User: A tryptophan sits in a loop at the edge of a mostly helical, glutamate-rich site on a hemerythrin-like domain-containing protein from Burkholderiales. What does a minibinder need to fit this surface?

Target sequence: MPNIPKWSHSLSVRNPRLDEQHIILIELSKELVELVARGPSTDEPIHRLLKEFSDYARRHDELEEGLLAANDCPTLAEHRRVHRAAEAELDRWMASASTESLDRKALVAYFQGWMEHHLTETDMPVSGYMHD

Starting binder: SEEERRRQAEAVRLFPELARDPRFREGASPEERDAFVEGYVRLLEEEGPDAAEAYLRAHPGNQELYLRARFLIRFFRTGDADFYEALKEVRAQ

Predicted starting complex, target first:
């Protein structure tokens, strides 16, 4: 089942910089799912890739929030809360990986849904406030 | 192969433009970007994707530039054009 989307204009938030960052997040998600599928003997390489994803996603989220703030998005506070909750989930995955207790099937399922949650459920409803 | 040579040539041609795109204002100074691009392109052309990847790992810098370079190496190695084609679609707007 192809679960991580291929980026297309239907996923655009009408800001090329954010769109390209979404493409990068999609590619990181693909790498993570592929890495897990290879079955590494420890969680350490998965933890490294999770951290790389989390670091990039946090910077990406800050850019989105800055644009929403600059454009007076009326639901900015809710958007920030959704971002913080998703970031906290990534922190919990990283903690599990760091203690060699990672549920790899659940992690794959999480990342297969990450982009739909981020784009379709969170960003696209407010894409009108994401212009430069 | 011929297809690999095409992908290498395309990656080498595109990366300087991607790295210097003004939409990516975060991170490195112009001098740092130019040095990073020059090192990456030179090694990719002269020594191939393994050397270019080693360069990326040895020269941590702007995460945007690093990830873009890494995913272009992925396109070169595997032929998976999803990243490259998506970037082209965004920039064609």
């Amino acid at each position: 089942m192809p679960n991580i989307p291929k980026w297309s204009h239907s996923l655009s938030v009408r800001n090329p910089r954010l769109d390209e960052q979404h493409i990068i997040l999609i590619e990181l998600s693909k790498e993570l799912v592929e890495l897990v599928a290879r079955g590494p003997s420890t969680d350490e390489p998965i933890h490294r890739l999770l951290k790389e994803f989390s670091d990039y996603a946090r910077r990406h989220d800050e850019l989105e929030e800055g644009l929403l703030a600059a454009n007076d998005c009326p639901t900015l506070a809710e958007h920030r809360r959704v971002h913080r909750a998703a970031e906290a989930e990534l922190d919990r995955w990283m903690a599990s990986a760091s203690t060699e207790s990672l549920d790899r099937k659940a992690l794959v399922a999480y990342f297969q849904g990450w982009m739909e949650h981020h784009l379709t459920e969170t960003d696209m409803p407010v894409s009108g406030y994401m212009h430069d | 192969s011929e297809e690999e040579r095409r992908r290498q040539a395309e990656a080498v041609r595109l990366f300087p433009e991607l790295a210097r795109d003004p939409r990516f204002r975060e991170g490195a100074s112009p001098e740092e970007r130019d040095a990073f691009v020059e090192g990456y392109v030179r090694l990719l052309e002269e020594e191939g994707p393994d050397a270019a990847e080693a360069y990326l790992r040895a020269h941590p810098g702007n995460q945007e530039l690093y990830l873009r370079a890494r995913f272009l190496i992925r396109f070169f190695r595997t032929g998976d054009a999803d990243f490259y084609e998506a970037l082209k679609e965004v920039r064609a707007q």

Model: All structures and outcomes here are computed, so each verdict reflects a modelled interface and no experiment. The binder mainly uses helix 4, which faces target Ile24, Glu31 and Tyr56, and helix 5, which reaches target Trp7. Each variant is compared with the parent sequence, the best design so far.

User: What does Gln63Val + Arg70His do to the binder?

Model: It is predicted to weaken binding greatly. In helix 4, Gln63 hydrogen-bonds to target Arg59 and the Glu52 backbone, which valine cannot do. His70 hydrogen-bonds to target Glu31 but lacks arginine's salt bridges to Glu31 and Glu52. The binder also shifts, and either change could be responsible.

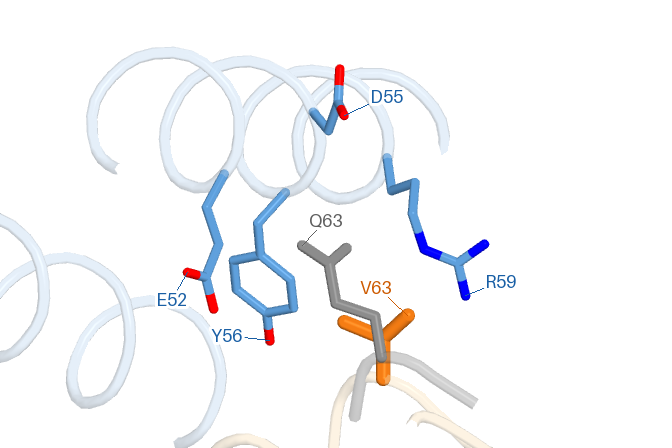
Gln63Val near target Glu52, Tyr56 and Arg59, with the old side chain gray, the new one orange and target residues blue. Throughout, dashed lines are the polar contacts of just the one model drawn; the description keeps to bonds found in a majority of the models.

User: And Arg23Asp + Arg70Tyr + Phe71Tyr?

Model: Predicted affinity decreases sharply, and the binder has no reliable placement. In the parent sequence, loop residue Arg23 pairs with target Glu20, and Arg70 with target Glu31 and Glu52. Removing both positive charges and adding a negative one plausibly suits this acidic surface poorly.

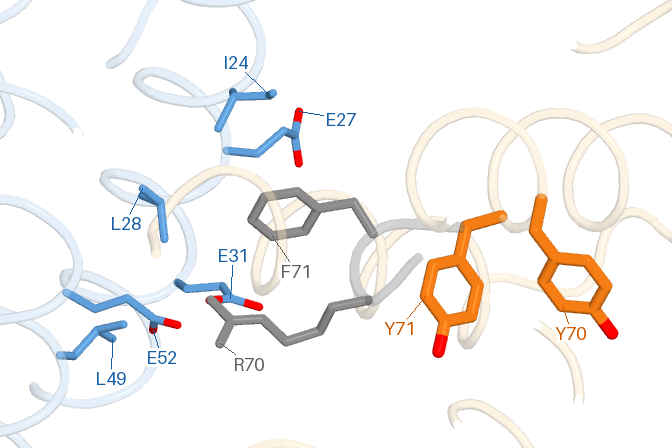
Arg70Tyr and Phe71Tyr laid onto the parent's pose, near target Glu27, Leu28, Glu31 and Glu52.

User: What about Gln63Phe + Arg74Asn + Glu89Thr?

Model: This is predicted to impair binding. Phe63 lies against target Tyr56 and Arg59 without glutamine's hydrogen bonds, and Asn74 gives up salt bridges to target Glu27 and Glu34. Thr89 still meets target Trp7 and His9, so the helix 4 changes seem the likelier cause.

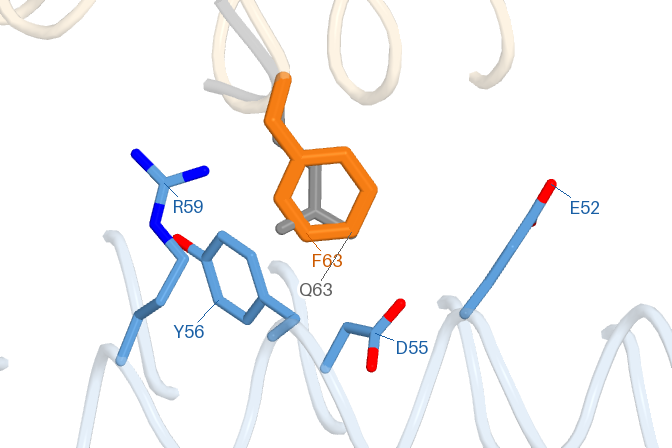
Gln63Phe beside target Glu52, Asp55, Tyr56 and Arg59.

User: Glu89Leu alone?

Model: The change is predicted to be neutral. Either side chain rests on target Trp7 and His9 from helix 5, suggesting that the charge matters little here.

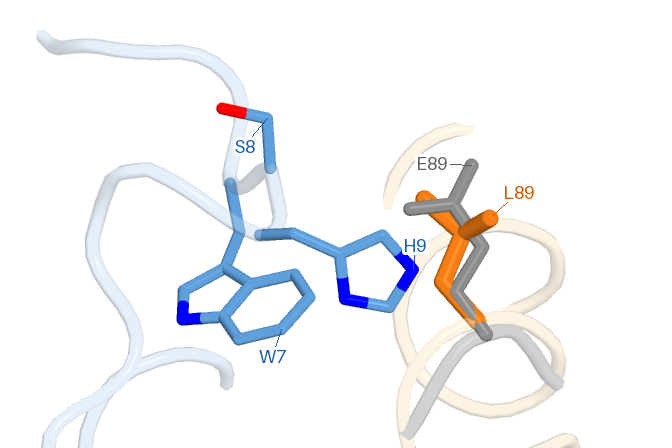
Glu89Leu beside target Trp7 and His9.

User: How does Glu64Thr + Val90Tyr fare?

Model: It is predicted to be strongly deleterious. Thr64 keeps a hydrogen bond to target Tyr56 but loses the one to Gln21. Tyr90 bonds to the target's Pro16 backbone, while both it and binder Leu87 lose contact with target Glu20. The ring may be too bulky, though its effect is not isolated.

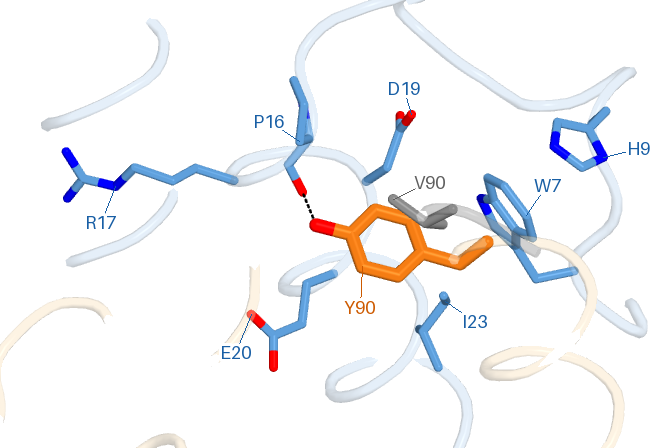
Val90Tyr among target Trp7, Pro16, Asp19, Glu20 and Ile23.

User: And Gln63Asn + Phe71Val?

Model: Predicted affinity is about unchanged. The shorter Asn63 only grazes target Arg59, and Val71 retains target Glu27 while losing the ring's contacts with Leu28 and Glu31. Neither original side chain appears indispensable, though new contacts, such as binder Arg74 against target Lys30, may compensate.

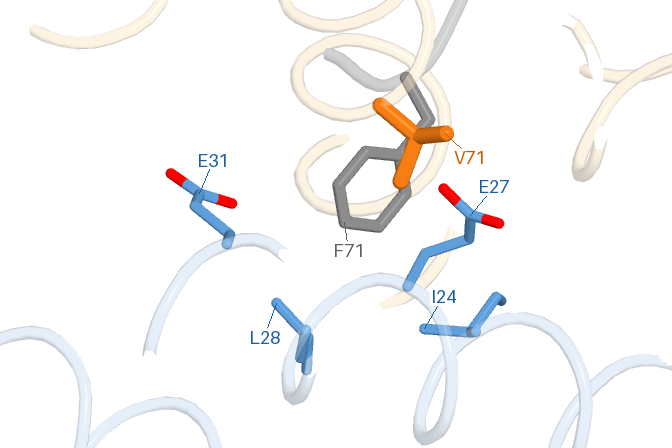
Phe71Val facing target Glu27, Leu28 and Glu31.

User: What happens with Leu67Arg + Arg70His?

Model: The pair is predicted to impair binding severely. Leu67 nestles among target Ile24, Leu28, Glu52 and Tyr56, and arginine exchanges that largely hydrophobic packing for a salt bridge to Glu52. His70 again loses its predecessor's salt bridges. The new ion pair apparently cannot cover the combined losses.

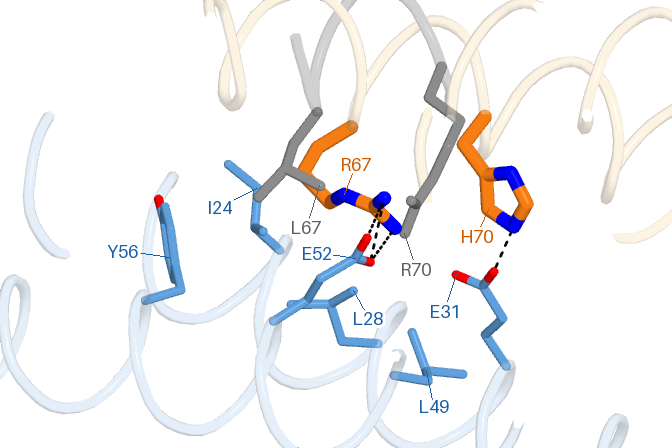
Leu67Arg and Arg70His near target Ile24, Leu28, Glu31, Glu52 and Tyr56.

User: Gln63Arg + Phe71Leu?

Model: Predicted affinity decreases. Arg63 puts a positive charge beside target Arg59, where glutamine offers a hydrogen bond. Leu71 touches target Ile24 and Glu27 but leaves Leu28 and Glu31. Since valine is tolerated at 71 in another variant, repulsion is the likelier explanation.

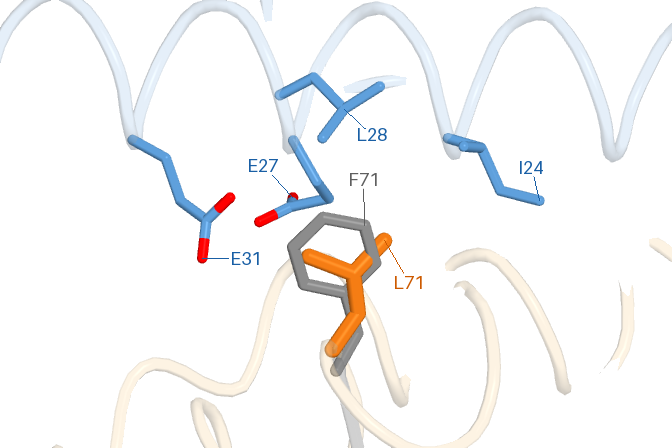
Phe71Leu facing target Ile24, Glu27, Leu28 and Glu31.

User: What about Phe71Gln + Arg74Ile + Val90Pro?

Model: Together they are predicted to weaken binding drastically, leaving no dependable arrangement of the complex. Isoleucine cannot reproduce Arg74's salt bridges to target Glu27 and Glu34, and proline may distort helix 5 near target Trp7, but both reasons are inferences.

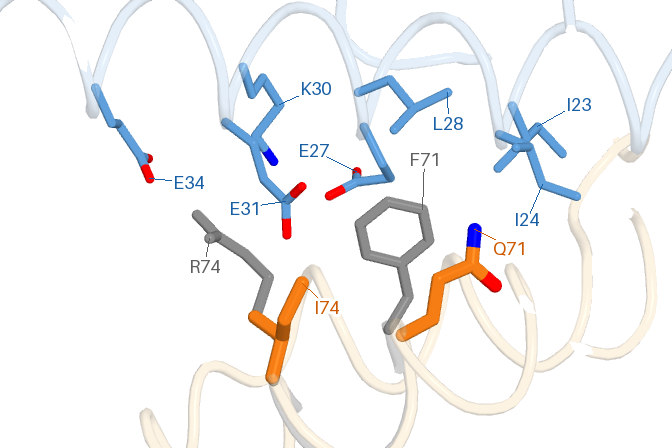
Phe71Gln and Arg74Ile laid onto the parent's pose, near target Glu27, Glu31 and Glu34.

User: And Ala86Ser + Arg91Ala?

Model: This variant is predicted to be neutral. Ser86 keeps alanine's contacts with target Trp7 and Ile23 and adds a hydrogen bond to the Trp7 backbone, while Ala91 drops a salt bridge to target Glu20. These effects may cancel, or both may be small.

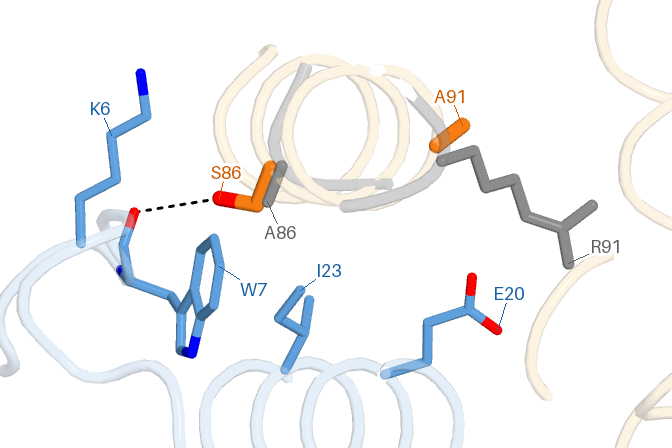
Ala86Ser and Arg91Ala near target Trp7, Glu20 and Ile23.

User: What does Glu64Gln do?

Model: It is predicted to strengthen binding. This helix 4 residue keeps its hydrogen bond and packing with target Tyr56, while its other hydrogen bond moves from target Gln21 to Glu20. An amide can donate to a carboxylate that glutamate would repel, which probably explains the gain. Gln64 joins the parent sequence.

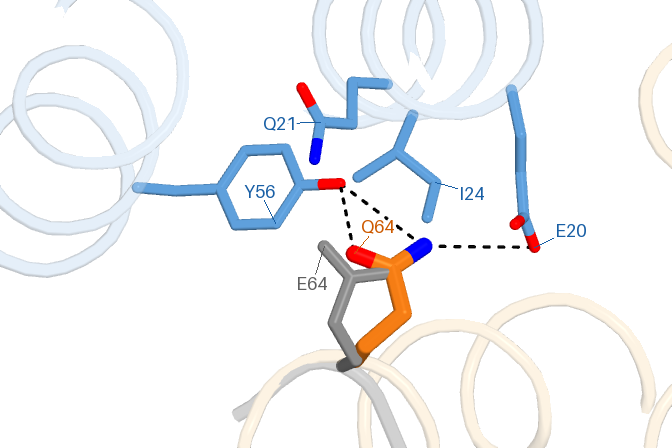
Glu64Gln among target Glu20, Gln21 and Tyr56.

User: His59Asn + Asn62Ser + Glu89Leu?

Model: The combination is predicted to be deleterious. Binder loop positions 59 and 62 make no lasting target contact before or after, and residue 89 moves from target His9 to Trp7. Binder Asp82 comes near the like-charged target Glu27, but the contacts offer no clear explanation.

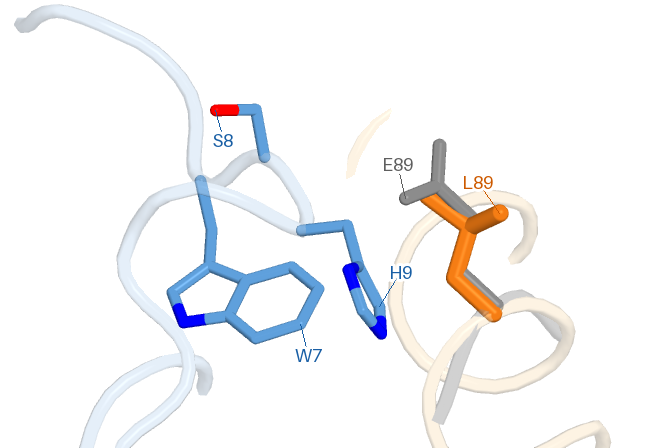
Glu89Leu near target Trp7, Ser8 and His9.

User: And Tyr40Trp + Phe71Gly + Glu89Leu?

Model: Predicted affinity increases, and all three changes are carried forward. Leu89 touches target Trp7 as well as His9. Gly71 gives up the ring's packing, while binder Arg74 gains contact with target Glu31, and Val90 with target Ile23. Position 40, in helix 2, has no stable target contact either way. No single change can be credited.

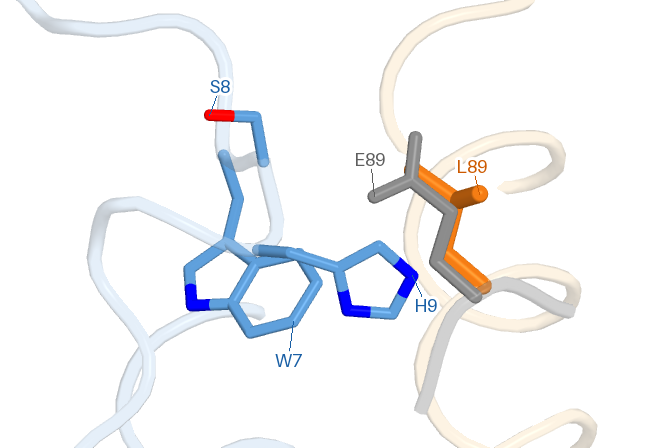
Glu89Leu alongside target Trp7 and His9.

User: What about Gln63Phe by itself?

Model: It is predicted to weaken binding substantially. The ring lies against target Asp55, Tyr56 and Arg59 but loses the hydrogen bond to Arg59. The neutral Asn63 variant also lacks that bond, so bulk or lost polarity may matter too.

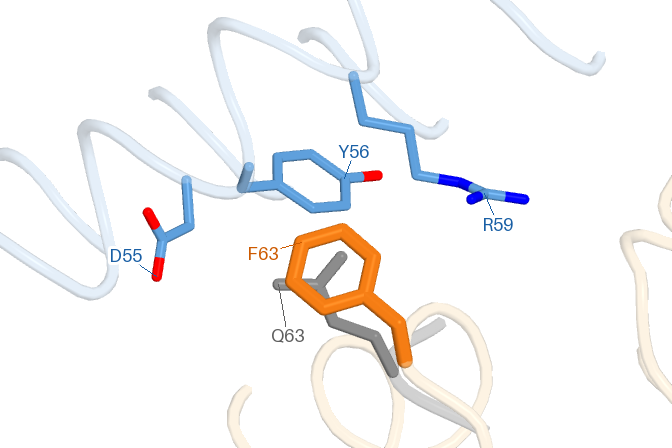
Gln63Phe beside target Asp55, Tyr56 and Arg59.

User: Gln64Arg + Gly71Phe + Ala86Gly?

Model: Predicted affinity decreases steeply. Arg64 loses the hydrogen bonds to target Glu20 and Tyr56, and Gly86 scarcely reaches target Trp7 and Ile23, where alanine's methyl group rests. Phe71 regains broad packing around target Leu28, evidently without rescuing the variant.

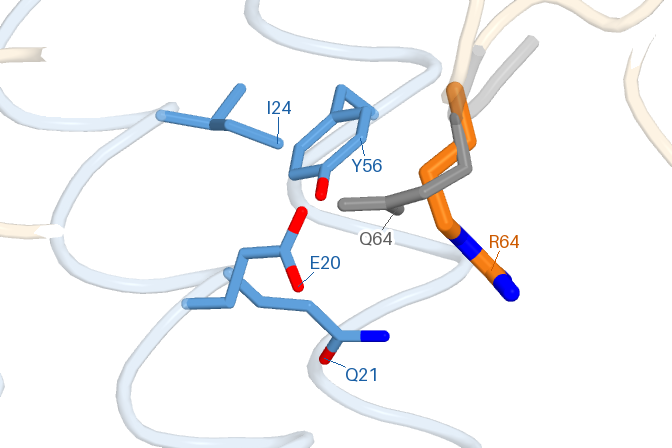
Gln64Arg near target Glu20, Ile24 and Tyr56.

User: How about Gln64Arg + Phe83Glu?

Model: This is predicted to be highly deleterious, and the binder's position becomes uncertain. Besides replacing Gln64, it removes a helix 5 ring that covers target Ile23, Ile24 and Glu27. A carboxylate probably fits badly against those hydrophobic and acidic neighbours.

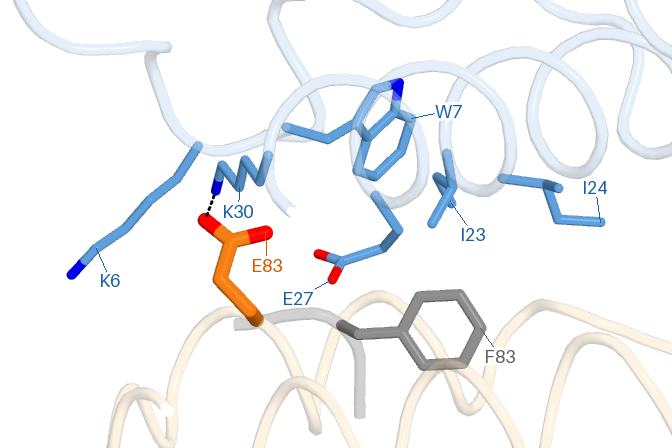
Phe83Glu near target Ile23, Ile24 and Glu27.

User: And Arg74Tyr + Asp82Glu?

Model: The pair is predicted to impair binding greatly. Tyr74 touches target Glu27 but cannot form arginine's salt bridges to Glu27 and Glu34. Glu82 keeps aspartate's charge yet loses its salt bridges to target Lys6 and Lys30, suggesting that geometry matters alongside charge.

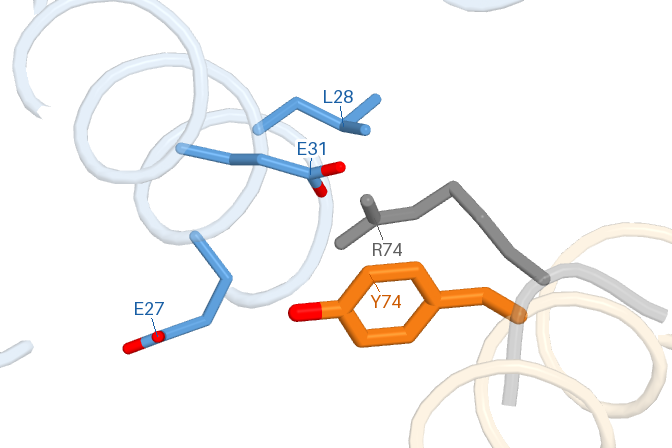
Arg74Tyr near target Glu27, Leu28 and Glu31, with the old binder laid onto the new pose.

User: What does Phe24Tyr + Gln64Glu do?

Model: Predicted affinity decreases markedly. Binder loop residue Phe24 sits against target Pro16 and Glu20, whereas tyrosine only brushes Glu20. Glu64 switches its hydrogen bond from target Glu20 back to Gln21. That undoes a favorable change, though Tyr24 may add to the cost.

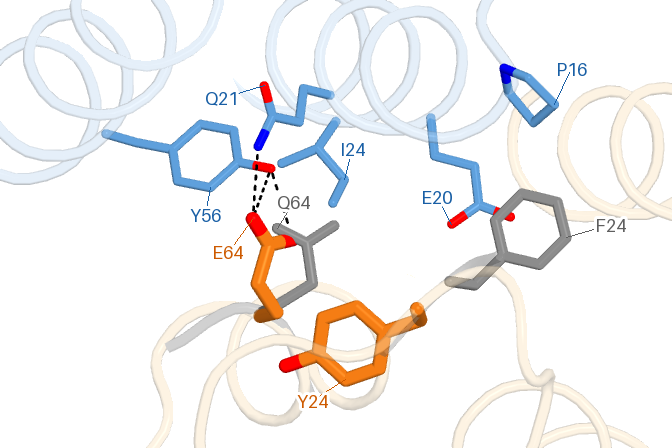
Phe24Tyr and Gln64Glu near target Pro16, Glu20, Gln21 and Tyr56.

User: And Arg25Ala + Phe76Leu?

Model: These are predicted to be beneficial, and both enter the parent sequence. Loop position 25 only skims target Arg17 before and after, and position 76 in helix 4 has no persistent target contact. Less positive charge near Arg17 might help, but the contacts do not explain the gain.

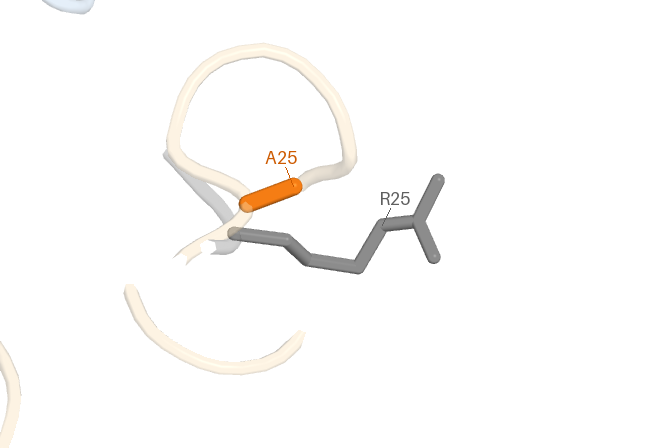
Arg25Ala, with no target residue close enough to be drawn.

User: Which design is best overall?

Model: The one carrying Arg25Ala + Tyr40Trp + Glu64Gln + Phe71Gly + Phe76Leu + Glu89Leu. It is predicted to bind far better than the starting binder, with a confidently modelled interface.

Final sequence: SEEERRRQAEAVRLFPELARDPRFAEGASPEERDAFVEGWVRLLEEEGPDAAEAYLRAHPGNQQLYLRARGLIRFLRTGDADFYEALKLVRAQ

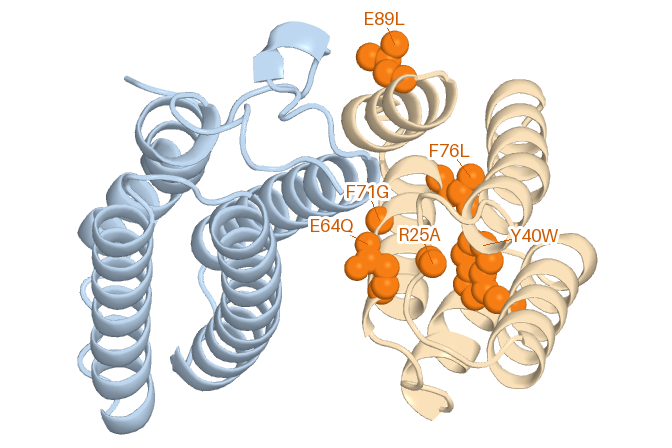
The final complex, with the target pale blue, the binder pale orange and side chains that differ from the start as orange spheres.

User: So what does this target want from a binder?

Model: On helix 4, the predictions favor a hydrophobic Leu67 against target Ile24, Leu28 and Tyr56, flanked by polar partners. Single changes give the clearest evidence: glutamine over glutamate at 64, bonding to target Glu20 and Tyr56, and glutamine over phenylalanine at 63, beside target Arg59. Arginines at 68, 70 and 74 pair with the target's glutamates, while position 71 needs no large side chain.

Around helix 5, they favor Asp80 and Asp82 near the target's lysines, Phe83 over target Ile23 and Ile24, a small residue at 86 by target Trp7, and a compact Val90. Position 89 accepts glutamate or leucine, and loop residue Phe24 adds packing against target Pro16.

The predictions disfavor replacing Arg70 or Arg74, putting charge at 64, 67 or 83, placing bulky residues at 63, and using tyrosine or proline at 90. Most of these warnings come from combined changes, so they remain tentative for any one position.